The target was a DUF1440 domain-containing protein from Thermoleophilia.

Target sequence: MKALTNGALAGLIGTAAMTAAQAAEMRVTGRPPSTVPGQVASKLLGLKPGDDEALSRISLGMHWTHGMTQGAVRALVGRSGLRGAAAAAAHFALMWSSDVMLYKALGISPWPWHWSVEELAPDIGHKGLYAVVTSAAYDRLS

Starting nanobody binder, numbered sequentially: QVQLVESGGGLVQAEGSLRLSCLVSGDIYYGSELGWYRQAPGKQREFVARITAGAPPKYADSVRGRFTISKDNSKKTLYLQMGSLQPEDTAVYYCRLRGRVSYWGQGTQVTVSS

This is the structural model for those sequences.
Amino acid sequence: MKALTNGALAGLIGTAAMTAAQAAEMRVTGRPPSTVPGQVASKLLGLKPGDDEALSRISLGMHWTHGMTQGAVRALVGRSGLRGAAAAAAHFALMWSSDVMLYKALGISPWPWHWSVEELAPDIGHKGLYAVVTSAAYDRLS
Amino acid sequence: QVQLVESGGGLVQAEGSLRLSCLVSGDIYYGSELGWYRQAPGKQREFVARITAGAPPKYADSVRGRFTISKDNSKKTLYLQMGSLQPEDTAVYYCRLRGRVSYWGQGTQVTVSS
């Protein structure tokens, strides 16, 4: 299971990079932190957060859990023989499309062509950065 | 379907107080950014206040110290307590829920007479 462990570690590195970029972007734009991760986790686990602080803590936990999980997915993309930019692109496409389908299926958001630019652009940018950093870290670890 | 319904508007004398309510249907209420906007006749809609998880409430400079935004999660209701009202506060007040898309209420009229 070295590939999945290296994938999870790469995912942690990618999540750290994405989190820093999100913090910088939010400082510039004034956009509040997302609670989508907590909404996803709550729907999947059957939780009903009682206040906004509980939802924020669930979102934080899911944010990092999702990043580690997607790092393991990147390791599985590597089993197909993909590396470098091709692997990063394939991983982003798989991750972003699966997240969007999950949001729609859970009733959390509509399809992305209905999203505002203020929501769509950061989602693509931050997850794109995550995919690039995670793929680079994974290639170095394996 | 998400619906936002404002209430509590009306006619009030200058220096008076009024409390607006906004009832939100659906579980999208939790964790969403909720806010109040207003539009005076002949003017653009402007920000008044917002409240969201993980951040303190934010106010427009023109209402800071006079208005208080709050919410009651058990009732899925957003509030705006308006004090020291002036004729310049006269406007239609709109409730907003911001997610991947924005949802708006129909608005409630607030009229402050001198």
């Amino acid at each position: 299971m070295k590939a999945l462990t290296n994938g999870a570690l790469a995912g942690l590195i990618g999540t750290a990079a994405m989190t820093a970029a999100q913090a910088a972007e939010m400082r510039v734009t004034g956009r509040p932190p997302s609670t989508v991760p907590g909404q996803v986790a709550s729907k999947l686990l059957g939780l009903k957060p009682g206040d906004d602080e509980a939802l924020s803590r669930i979102s934080l936990g899911m944010h990092w859990t999702h990043g580690m999980t997607q790092g393991a997915v990147r390791a599985l993309v590597g089993r197909s023989g993909l590396r470098g930019a091709a692997a990063a692109a394939a991983h982003f496409a798989l991750m972003w499309s699966s997240d969007v389908m999950l949001y729609k299926a859970l009733g959390i958001s509509p399809w992305p062509w209905h999203w505002s630019v203020e929501e769509l652009a950061p989602d693509i940018g931050h997850k794109g950065l995550y995919a690039v950093v995670t793929s680079a870290a994974y290639d170095r670890l394996s | 379907q998400v619906q936002l319904v404002e209430s509590g508007g009306g006619l009030v004398q200058a220096e008076g107080s009024l409390r607006l309510s906004c009832l939100v249907s659906g579980d999208i209420y939790y964790g969403s950014e909720l806010g109040w906007y207003r539009q005076a006749p002949g003017k653009q809609r402007e920000f008044v206040a917002r409240i969201t998880a993980g951040a303190p409430p934010k106010y427009a400079d023109s209402v800071r110290g006079r208005f208080t935004i709050s919410k009651d999660n058990s009732k899925k209701t957003l509030y705006l307590q308006m004090g020291s009202l002036q004729p310049e506060d006269t406007a239609v007040y709109y409730c907003r829920l911001r997610g991947r898309v924005s949802y708006w209420g129909q608005g409630t009229q607030v009229t402050v007479s001198s």

All structures and binding changes were computational predictions, and none was confirmed by measurement.

## Design 1

In the starting binder, p.Tyr29Phe/p.Tyr30Trp/p.Arg100Gln was predicted to boost binding. In CDR1, position 29 had no stable contact before or after, while the larger Trp30 turned a glancing contact into packing on target Pro49. In CDR3, Gln100 gave up arginine's salt bridges to target Glu119 and Asp123, but stayed against target Ser109 and Trp115 and added target Tyr103. Packing may have offset the lost charge pairs. This design became the baseline.

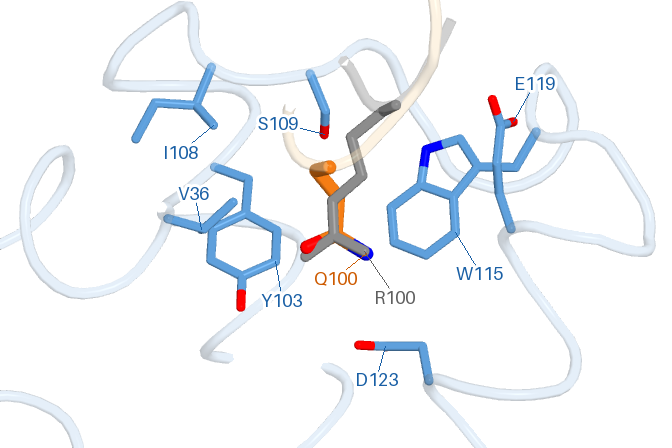
The p.Arg100Gln site with target Tyr103, Trp115, Glu119 and Asp123, showing the old side chain in gray, the new in orange and target residues in blue. In every panel, a dashed line is a polar contact in that particular model; some don't hold up in repeat predictions, and the text doesn't count them.

## Design 2

Relative to the baseline, p.Glu33Ile/p.Gln100Met/p.Ser102Tyr greatly reduced predicted binding. Binder Glu33 had rested on target Pro32, Gln100 had lain against target Trp115, and the Ser102 backbone had hydrogen-bonded to target Glu119. All three replacements were more hydrophobic, but no reliable complex emerged to explain the loss.

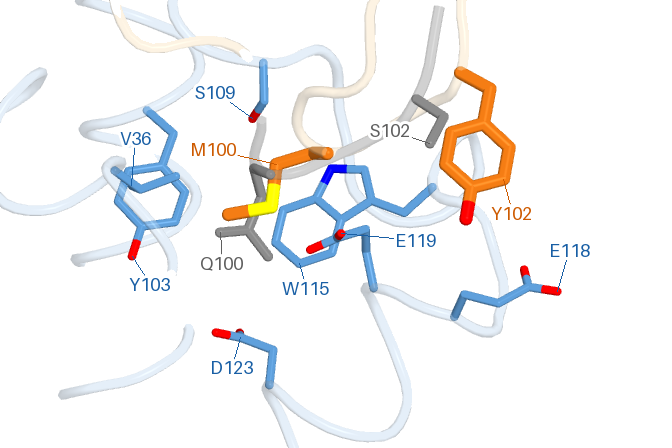
The p.Gln100Met/p.Ser102Tyr sites with target Tyr103, Trp115 and Glu119.

## Design 3

Predicted binding, given p.Arg98Lys/p.Gly99Tyr/p.Ser102Glu, dropped sharply. The binder could not be placed with confidence. Its Lys98 preserved a positive charge that had lain near target Arg31, Tyr99 added a ring where glycine had grazed target Val36, and Glu102 put an acid at a position bonded to target Glu119. Crowding or repulsion was plausible, and the baseline stood.

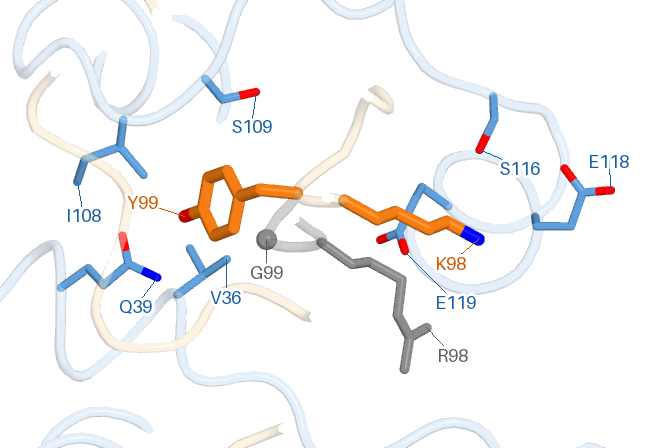
The p.Arg98Lys/p.Gly99Tyr sites with target Val36, Gln39 and Glu119.

## Design 4

The combination p.Trp30Phe/p.Ala53Pro/p.Gly54Lys amounted to a predicted downgrade. Binder Phe30 lay against target Gly50 and Asp51, whereas tryptophan had covered Pro49. In CDR2, Pro53 kept alanine's contact with target Asp52, and Lys54 gained a hydrogen bond to target Ser56. Binder Arg50 and Thr52 both left target Pro32, however, and such losses may have outweighed the new bond.

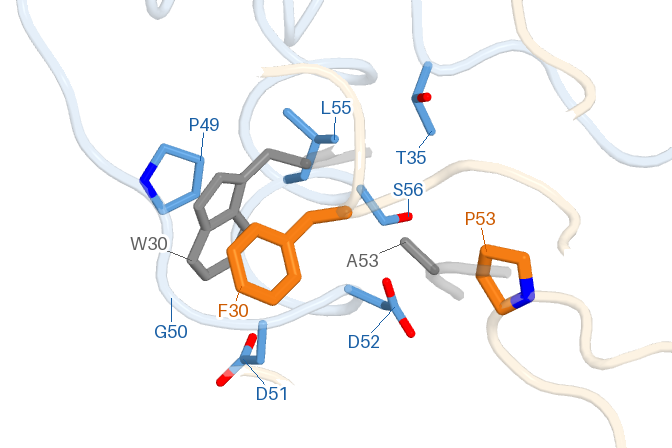
The p.Trp30Phe/p.Ala53Pro sites with target Pro49, Gly50, Asp51 and Asp52.

## Design 5

For this binder, p.Asp27Glu/p.Ser32Trp/p.Arg98Tyr was predicted to hinder binding. Binder Glu27 kept the salt bridge to target Lys43, Trp32 added packing to serine's hydrogen bond with target Gln39, and Tyr98 met target Arg31 without a like charge. These contacts did not explain the decline, although the binder's Gly31 backbone lost its bond to target Gln39.

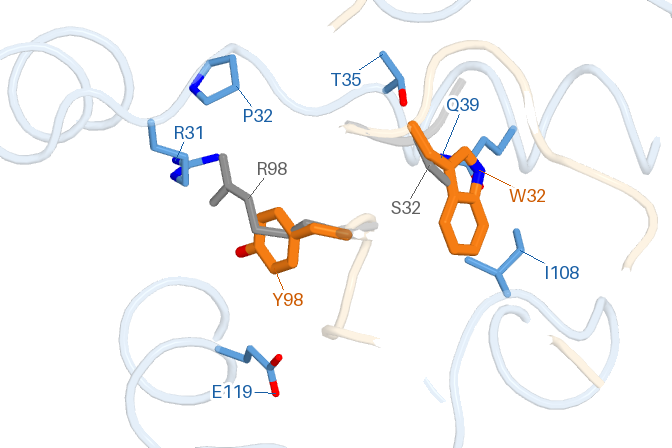
The p.Ser32Trp/p.Arg98Tyr sites with target Arg31 and Gln39.

## Design 6

In this binder, p.Ser32Tyr/p.Glu33Ala/p.Tyr103Phe reduced computed binding. Binder Tyr32 only brushed target Gln39, to which serine had hydrogen-bonded, while Ala33 still touched target Pro32. Binder Phe103 lost tyrosine's light contacts with target Ile108 to Pro110. Removing these two hydroxyl contacts from their original positions may have loosened the fit, and the baseline remained design 1.

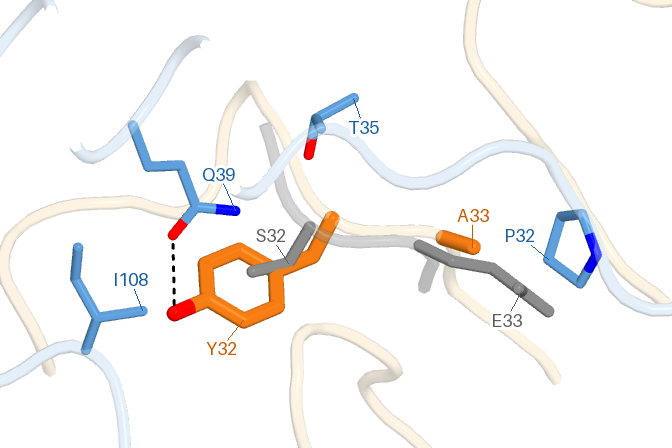
The p.Ser32Tyr/p.Glu33Ala sites with target Pro32, Thr35 and Gln39.

## Design 7

The modelled effect of p.Ala53Pro/p.Gly99Leu/p.Val101Thr was to improve binding. Binder Leu99 packed against target Val36, Gln39 and Ile108, apparently filling a partly hydrophobic space that glycine had left open. Pro53 added target Thr35 to its Asp52 contact, and binder Thr101 kept valine's contacts except target Ser109. Leucine was a plausible contributor, though it was not tested alone. All three substitutions entered the baseline.

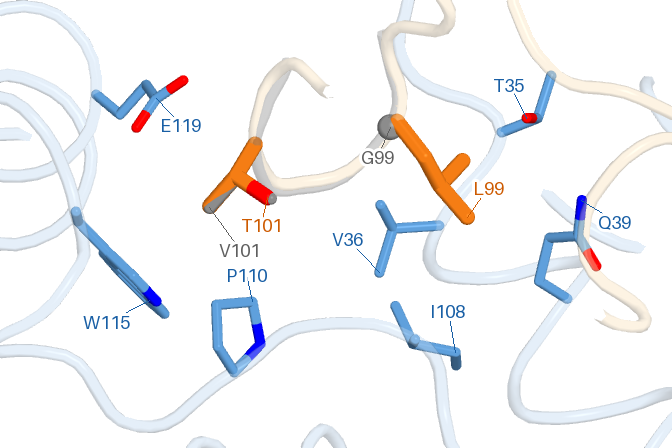
The p.Gly99Leu/p.Val101Thr sites with target Val36, Gln39, Ile108, Pro110 and Trp115.

## Design 8

With p.Gly54Asn/p.Lys58Asn, predicted binding rose. Binder Gly54 had offered only a backbone hydrogen bond to target Asp52. Asn54, whose short amide can both donate and accept hydrogen bonds, engaged target Ser56 and the backbone of target Asp52 and Glu53. Binder position 58 had no lasting contact with either residue, so Asn54 was the likelier cause. Both were carried forward.

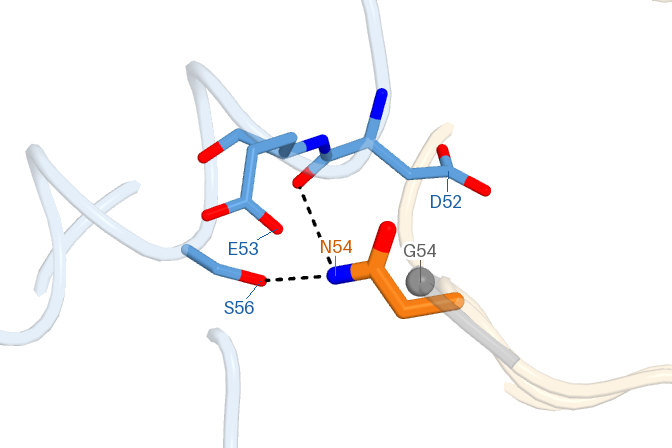
The p.Gly54Asn site with target Asp52, Glu53 and Ser56.

## Design 9

The pair p.Gly31Val/p.Thr52Val represented a large downgrade in predicted binding. Binder Val31 lost glycine's backbone hydrogen bond to target Thr35, while Val52 packed on target Pro32 as threonine had. Binder Ser32 picked up bonds to target Thr35, suggesting that a branched side chain at position 31 had shifted CDR1. Neither substitution was retained.

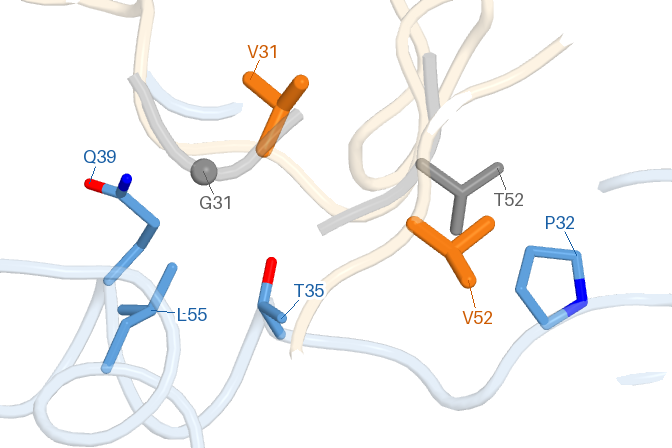
The p.Gly31Val/p.Thr52Val sites with target Pro32, Thr35 and Gln39.

## Design 10

For this binder, p.Ser32Ala/p.Arg98Gln strongly hindered modelled binding. Binder Ala32 exchanged a marginal contact with target Gln39 for one with Thr35. Binder Gln98 left target Arg31, removing the like-charge pairing, and only grazed target Glu119. The contacts did not account for so large a decline.

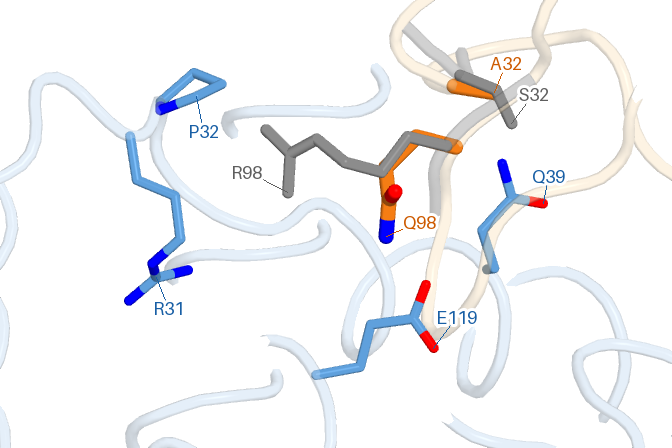
The p.Ser32Ala/p.Arg98Gln sites with target Arg31, Gln39 and Glu119.

## Design 11

In this binder, p.Leu99Lys/p.Thr101Val was predicted to reduce binding greatly. No dependable binding arrangement was obtained. Binder Val101 had been tolerated in earlier baselines, which pointed to Lys99: its charge probably suited the surface around target Val36 poorly. Design 8 remained the baseline.

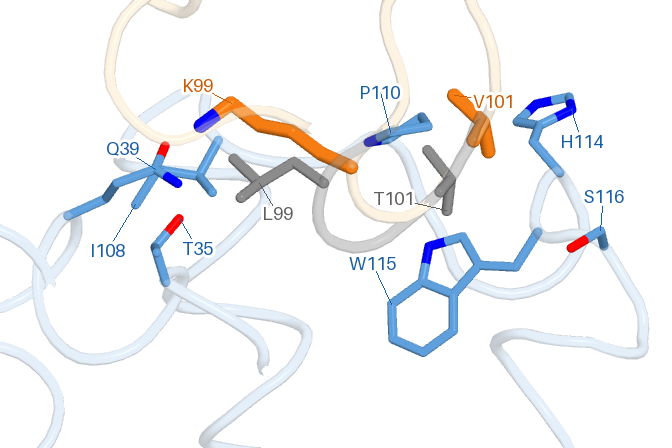
The p.Leu99Lys/p.Thr101Val sites with target Gln39, Ile108, Pro110 and Trp115.

## Design 12

Relative to the baseline, p.Arg98Asn/p.Thr101Val improved predicted binding. Binder Asn98 made no steady contact, ending arginine's close approach to target Arg31. Binder Val101 kept threonine's packing on target Pro110, Trp115 and Glu119 and regained Ser109, while binder Gln100 bonded to target Asp123. Relief of repulsion may have helped, but neutral Tyr98 and Gln98 had appeared in poorer designs, so charge removal did not guarantee a gain. This became the baseline.

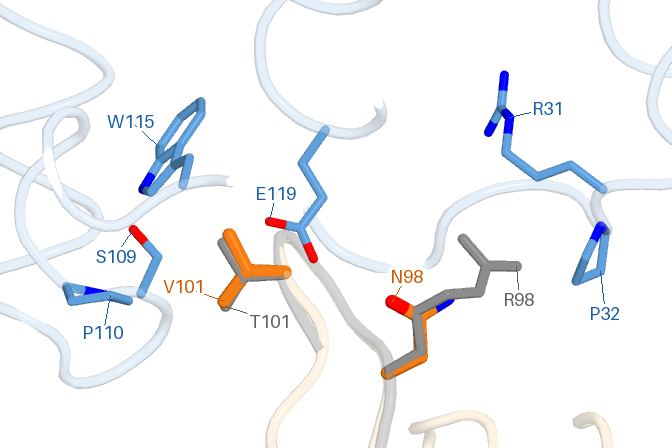
The p.Arg98Asn/p.Thr101Val sites with target Arg31, Ser109, Pro110 and Trp115.

## Design 13

Computed binding, given p.Leu99Ala/p.Val101Ala/p.Ser102Leu, fell steeply. The complex could not be modelled reliably. The alanines shortened two binder side chains that had covered target Val36, Ile108, Pro110 and Trp115, probably removing hydrophobic packing. Binder Leu102, which replaced the serine bonded to target Glu119, may also have contributed.

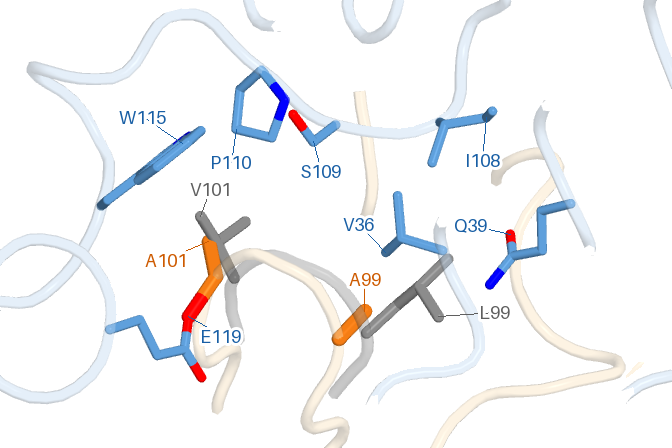
The p.Leu99Ala/p.Val101Ala sites with target Val36, Ile108, Pro110 and Trp115.

## Design 14

The pair p.Leu99Gly/p.Tyr103Glu was a major predicted downgrade. No credible placement was found. Binder Gly99 removed the side chain that had met target Val36, Gln39 and Ile108. Binder Glu103 replaced a ring that had packed on target Pro110 and hydrogen-bonded to the target Ile108 backbone. Early baselines had tolerated Gly99, so losing the tyrosine probably mattered too.

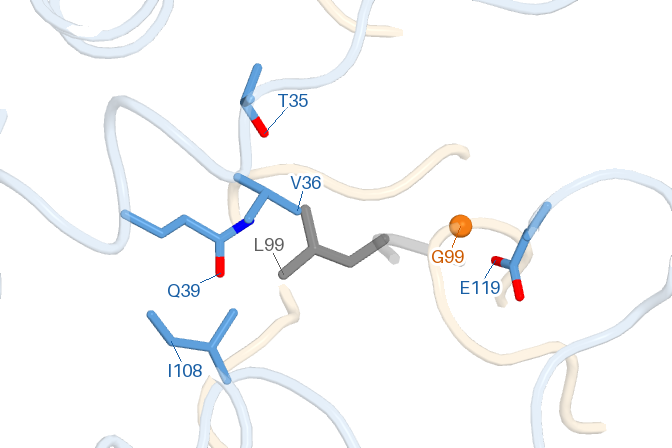
The p.Leu99Gly site with target Val36, Gln39 and Ile108.

## Design 15

For this binder, p.Gly31Pro/p.Asn54Tyr hindered predicted binding. Binder Pro31, which lacks a backbone amide hydrogen, lost glycine's bond to target Thr35. Binder Tyr54 packed on target Pro33, Thr35 and Ser56 but gave up asparagine's hydrogen bonds. The new packing apparently did not compensate, and the baseline was unchanged.

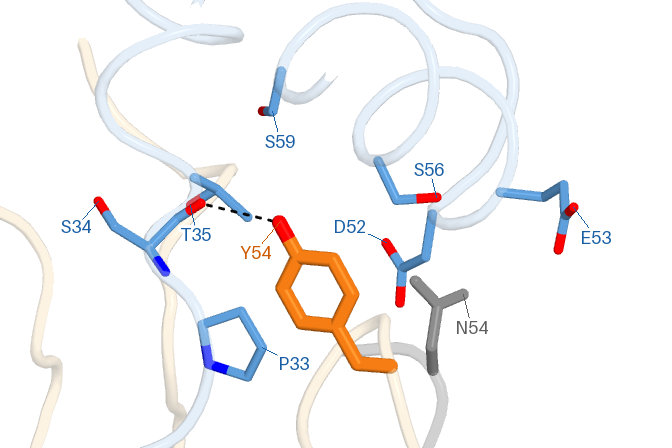
The p.Gly31Pro/p.Asn54Tyr sites with target Thr35, Asp52, Glu53 and Ser56.

## Final design and target preferences

Design 12 was the best overall, with a confidently modelled interface and far better predicted binding than the starting nanobody. It carried p.Tyr29Phe/p.Tyr30Trp/p.Ala53Pro/p.Gly54Asn/p.Lys58Asn/p.Arg98Asn/p.Gly99Leu/p.Arg100Gln.

Final sequence: QVQLVESGGGLVQAEGSLRLSCLVSGDIFWGSELGWYRQAPGKQREFVARITPNAPPNYADSVRGRFTISKDNSKKTLYLQMGSLQPEDTAVYYCRLNLQVSYWGQGTQVTVSS

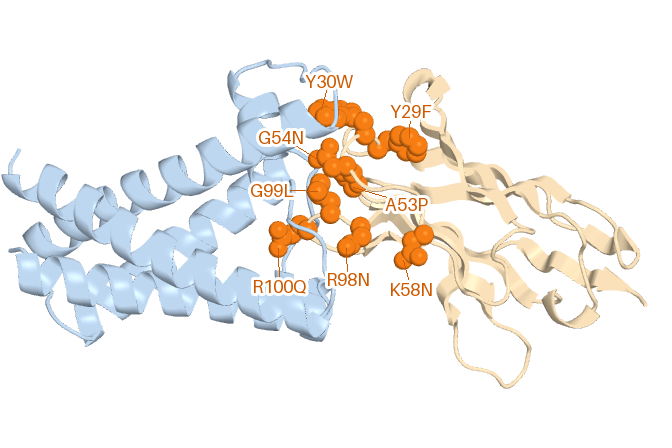
The final complex, with the target in pale blue, the binder in pale orange and side chains that differ from the start as orange spheres.

Because substitutions were made in groups, preferences at single positions remained inferences. In the binder's CDR3, the predictions favored aliphatic side chains: Leu99 against target Val36 and Ile108, and Val101 against target Pro110 and Trp115. Around these, they favored neutral Gln100 reaching target Asp123, small Ser102 with its backbone bonded to target Glu119, and Tyr103 along the target's Ile108 to Pro110 loop.

In CDR1, they favored a large aromatic, Trp30, on target Pro49 and Leu55, with Gly31 bonded to target Thr35 and serine kept at binder position 32. In CDR2, they favored Thr52 on target Pro32, Pro53 on target Asp52, and a short amide, Asn54, bonding to target Asp52, Glu53 and Ser56.

The predictions disfavored designs that replaced binder Gly31, Ser32 or Ser102, shortened or charged Leu99, or lost the hydrogen bonds of Asn54 or Tyr103. At binder position 98, they favored a small, neutral asparagine over a positive charge beside target Arg31.